# Mutating an antibody Fv against a SnoaL-like domain protein

The target was a SnoaL-like domain protein: MMVKEAENLENQENLELFCNEWLNAWTGNKPKNLIDFYADDTYYRDPANSEGINGCEHLLNYFEKLLKRNPNWKWELIELFPTEKGFNFKWKSTIPIGTEQIIEYGMDIVELEPSNKRKIKRNEVYFDRTQFFSTLKKKM

The starting Fv, numbered sequentially along each chain, was: VH: QVQLQQSGAELMKPGASVKISCKATGYTLTNGIAEWVKQRPGHGLEWIGEIVPRNGDTHYNEKFKGKATFTADKSSNTAYMQLSSLTSEDSAVYYCARVFDLFMDYYDYWGQGTSVTVSS VL: DIKMTQSPSSMYASLGERVTITCKASQDINVVTNWFQQKPGKSPKTLIYRKDNLDDGVPSRFSGSGSGQDYSLTISSLEYEDMGIYYCLQPWQLPETFGSGTKLEIK

The predicted pose of the binder on its target:
């Protein structure tokens, strides 16, 4: 019991550390840093790419364009749930728009490469984009 | 309603510079991305580049580096493209367009075009 | 740069005919393809974004399809107002690149 609880706590802490390092790479238009968190044959999906993106080459192309357009957005870990293959987590994003900001909450599924737990094998992003669309279409 | 209003036609001499404006109405310029596209008579469409007005970042097609320069003025809600060292190859209609969705590459509005004619 | 090979370069078709225009990308573009219509003397107008999403106000006779490197625009029953030049665009990788265009004429 005590040994298993210590191992779970260390697993939680290690996953949170990884997640925070990975989330930091989403800020500052550093796509080569961000892609280094992903396995070569990774799968990525978000609401704008609901059919998914397969492999690091395609994902890097997407990150290059996405991060260049969003250099100042920030992503915060709110709560992390370990799973057998990695973790799921709740995040908060802050996207500056002029003098305003968009605050969104969402969740990811994250599965890690079995042979290298610092590489993401599968990443799926889920959030409601309704507020995001409304804010971006706001009239002057 | 969203509208992109471009400046009028320009007749220019070789070696001159021209600045084309693209004024947004019905939305705040910093909420989107401004794309610039060239169309020569009898030729197709050619992507020049884009500006992200909220942070001023620009991305140019390498073919147009040194030829085109993008700026944006938040106070007038207007994006600009300057073309330098004009030659007859720069004679074209130039369009601005908006990408509204930061995650999707969706061109939802186009300006009416600005004709630039460079005399030989 | 990703090359978009659009075909045909021009075509004649009859009213009510099914018309298909194709674009082939020089590499996989992950379904990120837009289609535009340009009528004489006018600016381009968006028809379809991201392979198969129909823009607001575009008639339902227009549809898009494709995956990987191969994409198409279909007009299920040609109408007179559909005459013009059609372009595909890949905005997946910078620089963004257009197909060379397809001039559609009604006979």

All structures and effects described here came from computational prediction, and none was confirmed by experiment.

## Trial 1: heavy-chain Asn31Tyr and Leu102Phe

Heavy-chain Asn31Tyr and Leu102Phe together made predicted binding stronger than in the starting design. Tyr31 kept the asparagine's packing against target Ile97 and Leu136 and added a hydrogen bond to Glu100. Phe102, like the leucine, touched target Phe132, but traded Asn70 for Leu136. Larger rings plausibly suited this mostly hydrophobic patch, although neither mutation was tested alone. The double mutant became the reference, the design on which further mutations were made and judged.

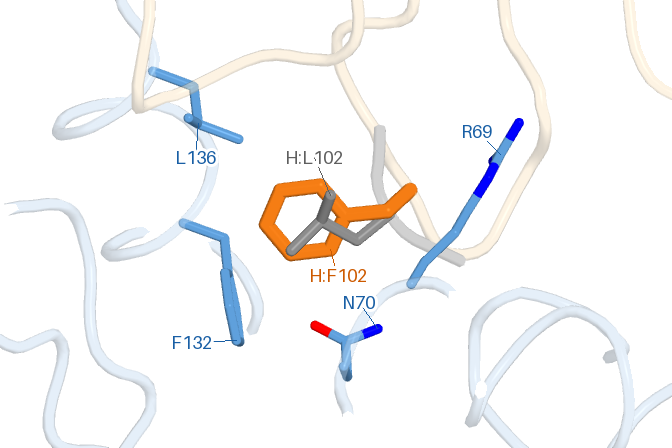
Heavy-chain Leu102Phe, with the old side chain in gray, the new one in orange, and target Arg69, Asn70, Phe132 and Leu136 in blue. Only one of the repeated predictions is pictured each time, with dashes for its possible hydrogen bonds; the text counts only contacts that most of the models share.

## Trial 2: heavy-chain Asp105Gln

Heavy-chain Asp105Gln was predicted to destabilize the complex severely. In CDR-H3, Asp105 had formed salt bridges with target Lys65 and Arg69, whereas glutamine managed only a hydrogen bond to Arg69. A neutral amide was probably a poor substitute for a negative charge beside these basic residues. The reference kept its aspartate.

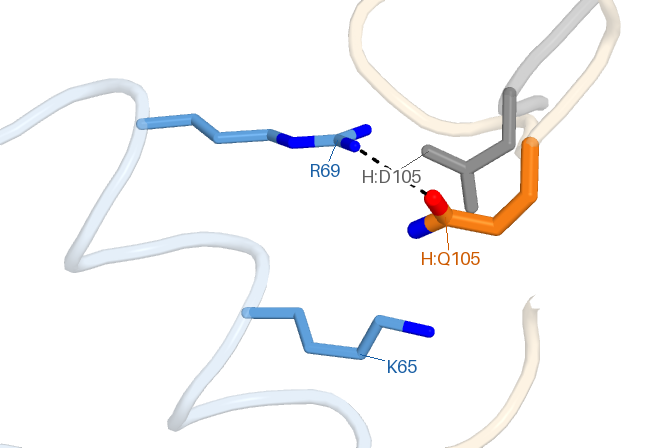
Heavy-chain Asp105Gln beside target Lys65 and Arg69.

## Trial 3: heavy-chain Asp101Glu and Phe103Leu, light-chain Lys51Leu

With heavy-chain Asp101Glu and Phe103Leu plus light-chain Lys51Leu, predicted binding was weaker. The longer acid at 101 paired with target Arg69 instead of Arg129. Position 103 left target Leu66, Trp73 and Phe132 for Ala48 and Phe127, and light-chain Leu51 lost the lysine's salt bridge to target Glu51. The disrupted charge pairs may have mattered, but their effect could not be separated from the repacking. All three mutations were dropped.

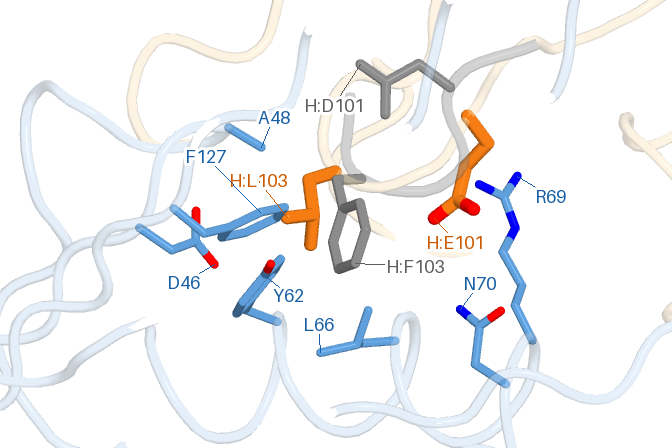
Heavy-chain Phe103Leu and Asp101Glu among target residues including Ala48, Leu66, Arg69 and Phe127.

## Trial 4: heavy-chain Tyr31Phe and Arg98Gly

Pairing heavy-chain Tyr31Phe with Arg98Gly weakened predicted binding, so the reference stood. Phe31 still lay against target Ile97 and Leu136 and also reached Lys139, but had no hydroxyl to offer Glu100. Gly98 gave up the arginine's hydrogen bond to the backbone of target Leu136. Either missing bond, or a more flexible base for CDR-H3, could have been responsible.

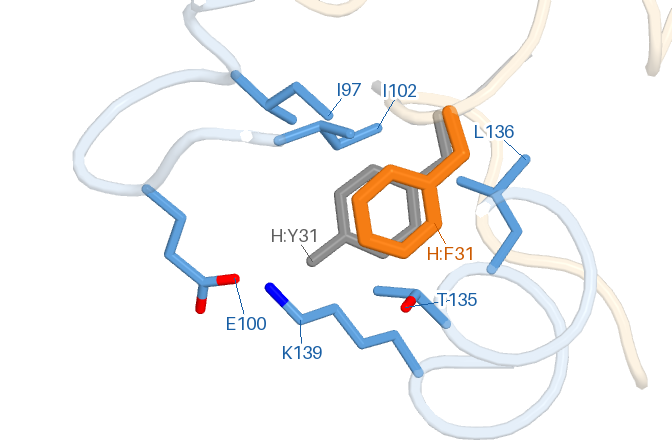
Heavy-chain Tyr31Phe near target Ile97, Glu100, Leu136 and Lys139.

## Trial 5: heavy-chain Tyr31Ser and His59Asp

Heavy-chain Tyr31Ser and His59Asp left predicted binding about the same. The small serine only grazed target Ile97 and Leu136 and lost the bond to Glu100. Asp59 kept the histidine's contact with target Lys68 and added a salt bridge to it, while light-chain Asp56 gained one with target Lys137. New charge pairs may have offset the loss of tyrosine. Neither mutation was kept.

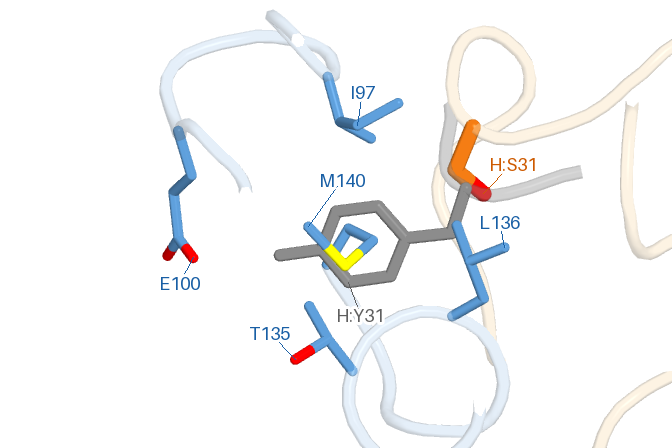
Heavy-chain Tyr31Ser with target Ile97, Glu100 and Leu136.

## Trial 6: heavy-chain Tyr31Arg, Asn55Ser and Asp108Asn

The heavy-chain combination of Tyr31Arg, Asn55Ser and Asp108Asn was predicted to destabilize the complex and was discarded. Arg31 formed a salt bridge with target Glu100, but lost the packing on Leu136 and sat near the positive Lys138, which may have cancelled the benefit. Position 55 touched the target only lightly before and after, and position 108 had no consistent contact, though indirect effects remained possible.

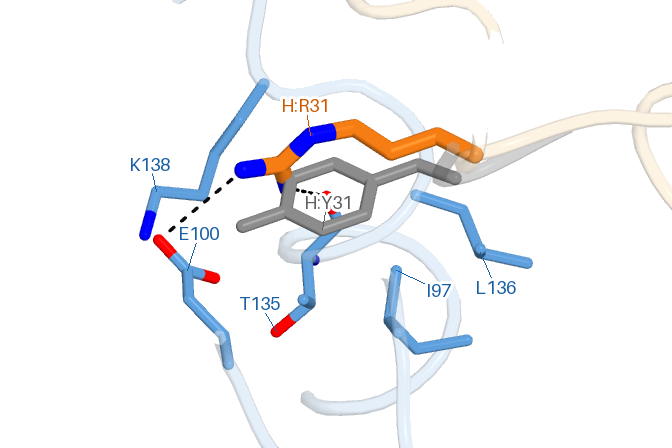
Heavy-chain Tyr31Arg near target Ile97, Glu100, Thr135, Leu136 and Lys138.

## Trial 7: heavy-chain Tyr27Val and Phe100Tyr, light-chain Pro91Ile

Predicted binding was much weaker after heavy-chain Tyr27Val and Phe100Tyr with light-chain Pro91Ile. The contacts did little to explain why. Val27 merely brushed the target, Tyr100 retained the packing on target Phe133, Leu136 and Lys137, and Ile91 preserved a backbone hydrogen bond to target Lys65. The mutations may have disturbed the antibody's own loop structure, and none was carried forward.

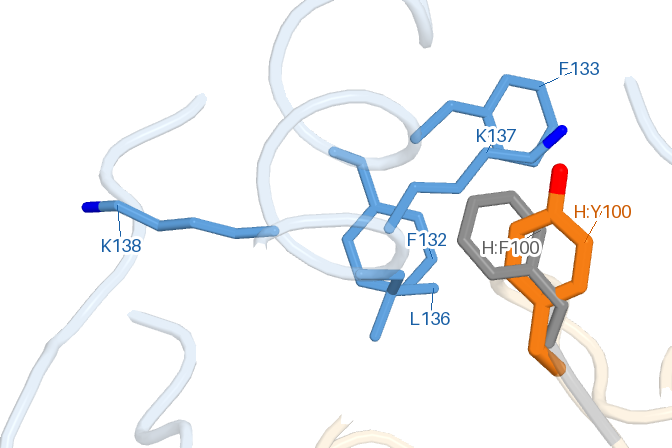
Heavy-chain Phe100Tyr against target Phe133, Leu136 and Lys137.

## Trial 8: light-chain Leu94Phe

Light-chain Leu94Phe was predicted to stabilize the complex. Both side chains rested against target Lys65, but with phenylalanine in CDR-L3, target Lys68 gained a salt bridge to heavy-chain Asp57 and a hydrogen bond to the backbone of heavy-chain Thr58. The larger ring may therefore have helped partly by settling the neighboring interface. This design became the reference.

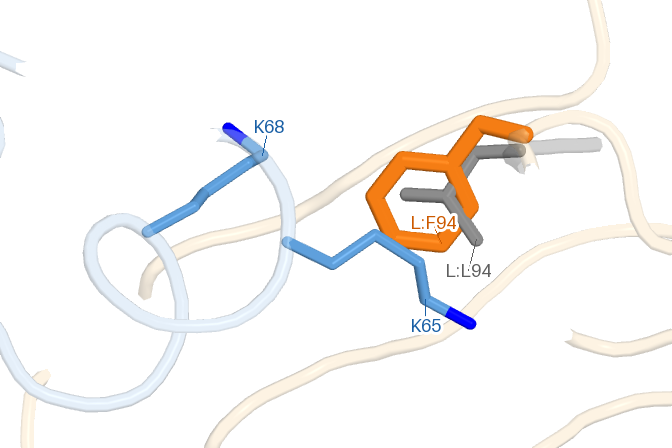
Light-chain Leu94Phe beside target Lys65 and Lys68.

## Trial 9: heavy-chain Asp57Val and Phe103Leu, light-chain Val31Arg

Heavy-chain Asp57Val and Phe103Leu, together with light-chain Val31Arg, gave stronger predicted binding, and all three entered the reference. Where light-chain Val31 had hardly reached target Glu51, arginine formed a salt bridge with it and a hydrogen bond to the Gly52 backbone. Val57 exchanged the salt bridge with target Lys68 for packing on Pro71. Leu103 lay against target Arg129 instead of Leu66, Trp73 and Phe132.

The new charge pair was a plausible contributor, but was not isolated. Phe103Leu had also appeared in the unfavorable trial 3, so its own value remained unclear.

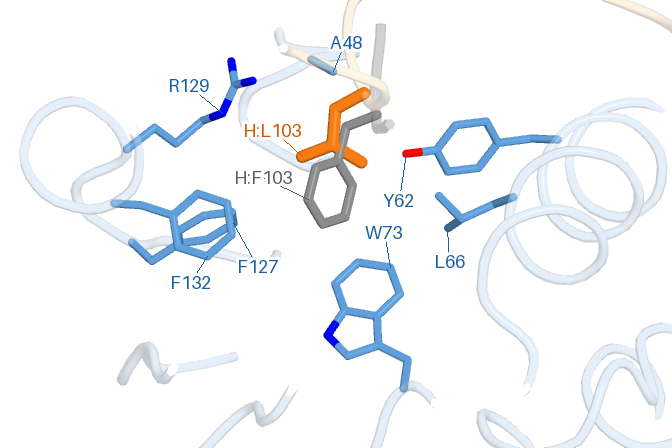
Heavy-chain Phe103Leu among target residues including Leu66, Trp73, Arg129 and Phe132.

## Trial 10: heavy-chain Tyr31Thr and Phe102Pro

Introducing heavy-chain Tyr31Thr and Phe102Pro made predicted binding weaker. Thr31 held on to target Leu136 but lost Ile97, Ile102 and Glu100. In the reference, Phe102 now nestled among target Leu66, Asn70, Trp73 and Ile95; proline lost all of this, keeping only the backbone hydrogen bond to Arg69. Reduced packing at either site was a likely cause, and both aromatic residues stayed.

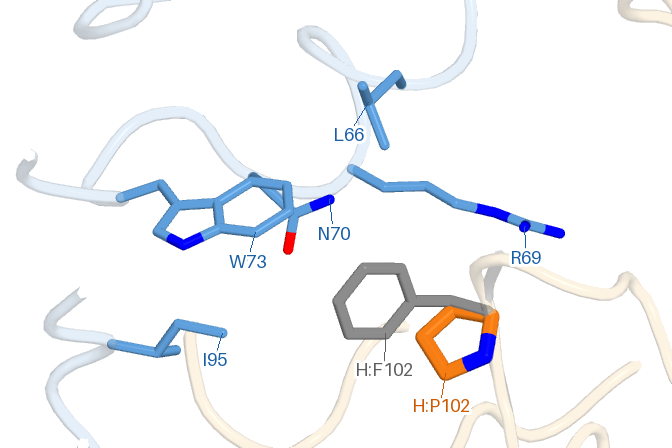
Heavy-chain Phe102Pro with target Leu66, Arg69, Asn70, Trp73 and Ile95.

## Trial 11: heavy-chain Asp105Gln

Repeated on the updated reference, heavy-chain Asp105Gln was again predicted to destabilize the complex, though less sharply. The salt bridges to target Lys65 and Arg69 gave way to glancing contacts with those residues and Tyr62. A loss in two backgrounds supported a need for negative charge here, and Asp105 was retained.

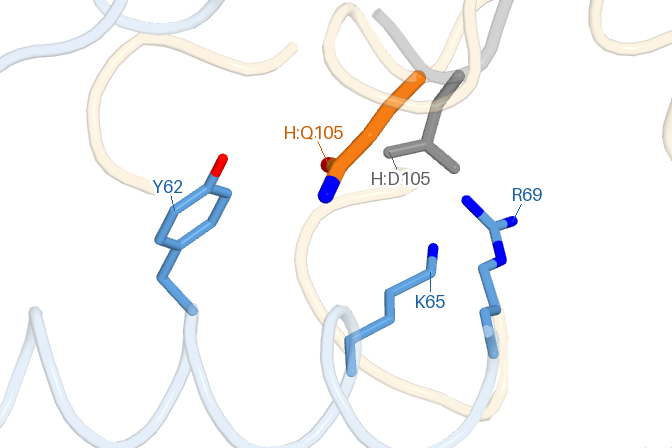
Heavy-chain Asp105Gln near target Tyr62, Lys65 and Arg69.

## Trial 12: heavy-chain Phe100Gly

Heavy-chain Phe100Gly made essentially no difference to predicted binding. The ring had covered target Phe133, Leu136 and Lys137, while glycine just skimmed Leu136. Elsewhere, heavy-chain Met104 gained contact with target Arg129, and light-chain Trp92 made a backbone hydrogen bond to target Asn61. Perhaps these compensated, or the ring contributed less than its contacts suggested. The reference was unchanged.

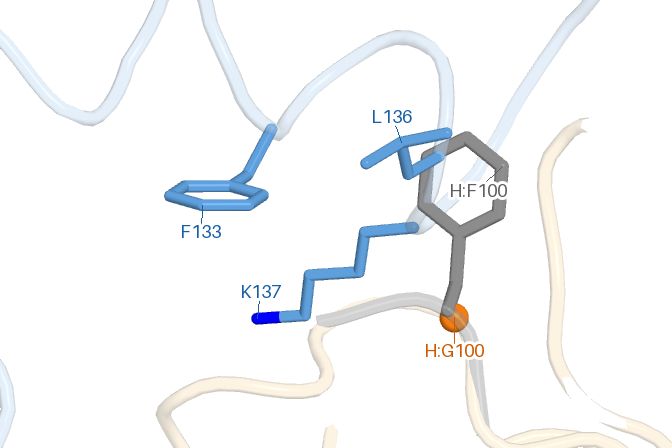
Heavy-chain Phe100Gly beside target Phe133, Leu136 and Lys137.

## Trial 13: heavy-chain Tyr31Trp, Arg54Ile and Phe100Tyr

Together, heavy-chain Tyr31Trp, Arg54Ile and Phe100Tyr were predicted to destabilize the complex greatly and were set aside. Trp31 extended its packing to target Thr135 and Lys139 but lost the Glu100 hydrogen bond. Ile54 kept target Ile97 while losing Ile95 and the hydrogen bond to Asn70. Tyr100 bonded to the backbone of target Phe133 but left Lys137. The lost polar contacts may have outweighed the gains, although Phe100Tyr, also present in the large loss of trial 7, could have contributed.

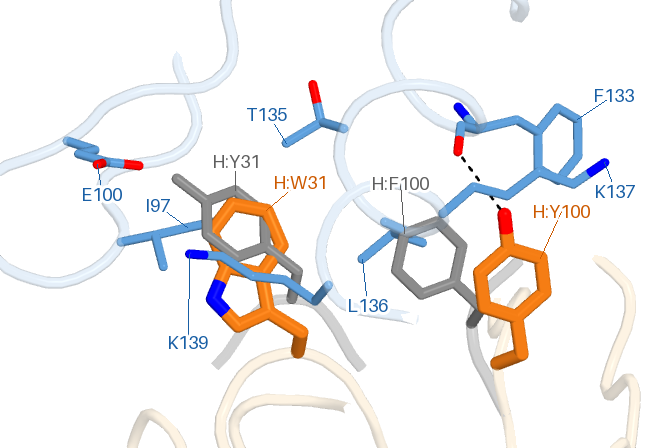
Heavy-chain Tyr31Trp and Phe100Tyr with target residues including Ile97, Glu100, Phe133 and Leu136.

## Trial 14: light-chain Asn30Met

With light-chain Asn30Met, predicted binding was roughly unchanged. Methionine kept the contact with target Ile53 and added His58, but light-chain Trp92 lost its own contact with that histidine. One contact seemed simply to replace another, and Asn30 remained in the reference.

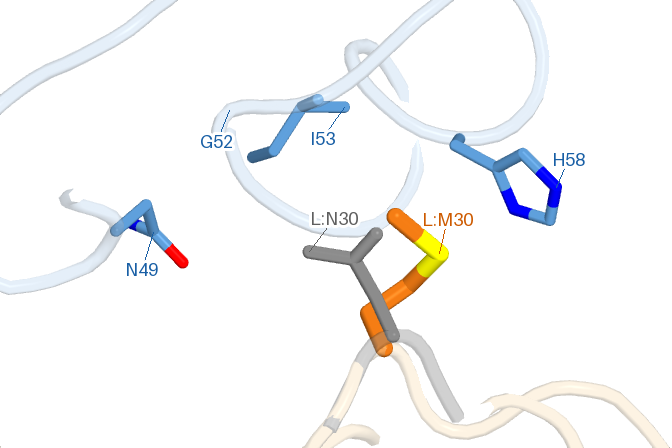
Light-chain Asn30Met near target Asn49, Gly52, Ile53 and His58.

## Trial 15: heavy-chain Tyr31Ala and Phe100Leu

Heavy-chain Tyr31Ala and Phe100Leu led to weaker predicted binding and were not adopted. Of the tyrosine's target partners, Ala31 retained only Leu136. Leu100 scarcely reached that same residue and lost target Phe133 and Lys137, while neighboring heavy-chain Asp101 lost its salt bridge to target Arg129. Since glycine had been tolerated at 100, Tyr31Ala seemed the likelier cause, though leucine could have perturbed the loop in its own way.

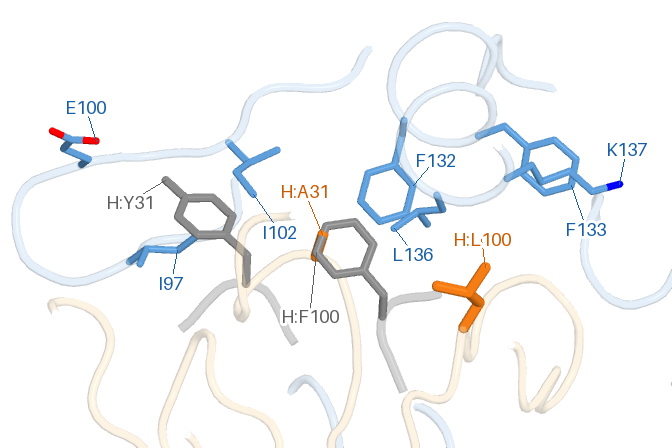
Heavy-chain Tyr31Ala and Phe100Leu with target residues including Ile97, Glu100, Phe133 and Leu136.

## The final design and what the target favored

The best design came from trial 9 and had much stronger predicted binding than the start. It carried heavy-chain Asn31Tyr, Asp57Val, Leu102Phe and Phe103Leu, with light-chain Val31Arg and Leu94Phe.

Its sequence was: VH: QVQLQQSGAELMKPGASVKISCKATGYTLTYGIAEWVKQRPGHGLEWIGEIVPRNGVTHYNEKFKGKATFTADKSSNTAYMQLSSLTSEDSAVYYCARVFDFLMDYYDYWGQGTSVTVSS VL: DIKMTQSPSSMYASLGERVTITCKASQDINRVTNWFQQKPGKSPKTLIYRKDNLDDGVPSRFSGSGSGQDYSLTISSLEYEDMGIYYCLQPWQFPETFGSGTKLEIK

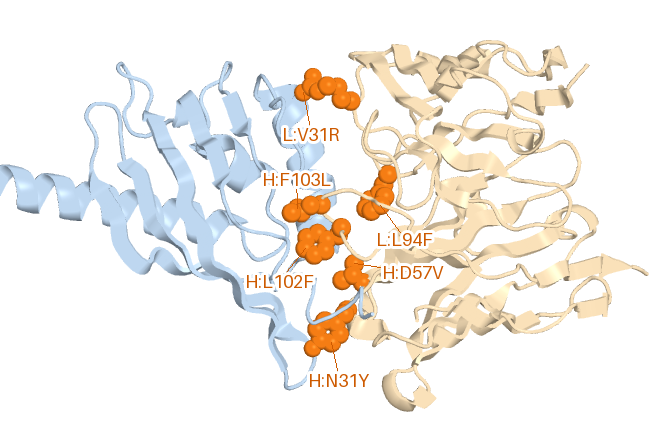
The final complex, with the target in pale blue, the binder in pale orange, and side chains that differ from the start as orange spheres.

The predictions favored acidic side chains around target Lys65 and Arg69. Heavy-chain Asp105 and light-chain Glu96 paired with both, and heavy-chain Glu35 and Glu50 with Arg69, although only Asp105 was tested. Charge matching continued with heavy-chain Asp101 at target Arg129, and light-chain Arg31 and Lys51 at target Glu51.

Aromatic packing accompanied these charges. Light-chain Phe94, the only gain shown by a lone mutation, ended up against target Lys65, Lys68 and Arg69. Evidence from combined mutations favored heavy-chain Phe102 near target Leu66 and Trp73. It also favored heavy-chain Tyr31 and Arg54, which both packed on target Ile97 while hydrogen bonding to Glu100 and Asn70, respectively.

The predictions argued most clearly against neutralizing heavy-chain Asp105, and more tentatively against replacing Tyr31 or placing proline at 102 or tyrosine at 100 in that chain. Contacts alone were an unreliable guide: removing the heavy-chain Phe100 ring or lengthening light-chain residue 30 hardly changed predicted binding.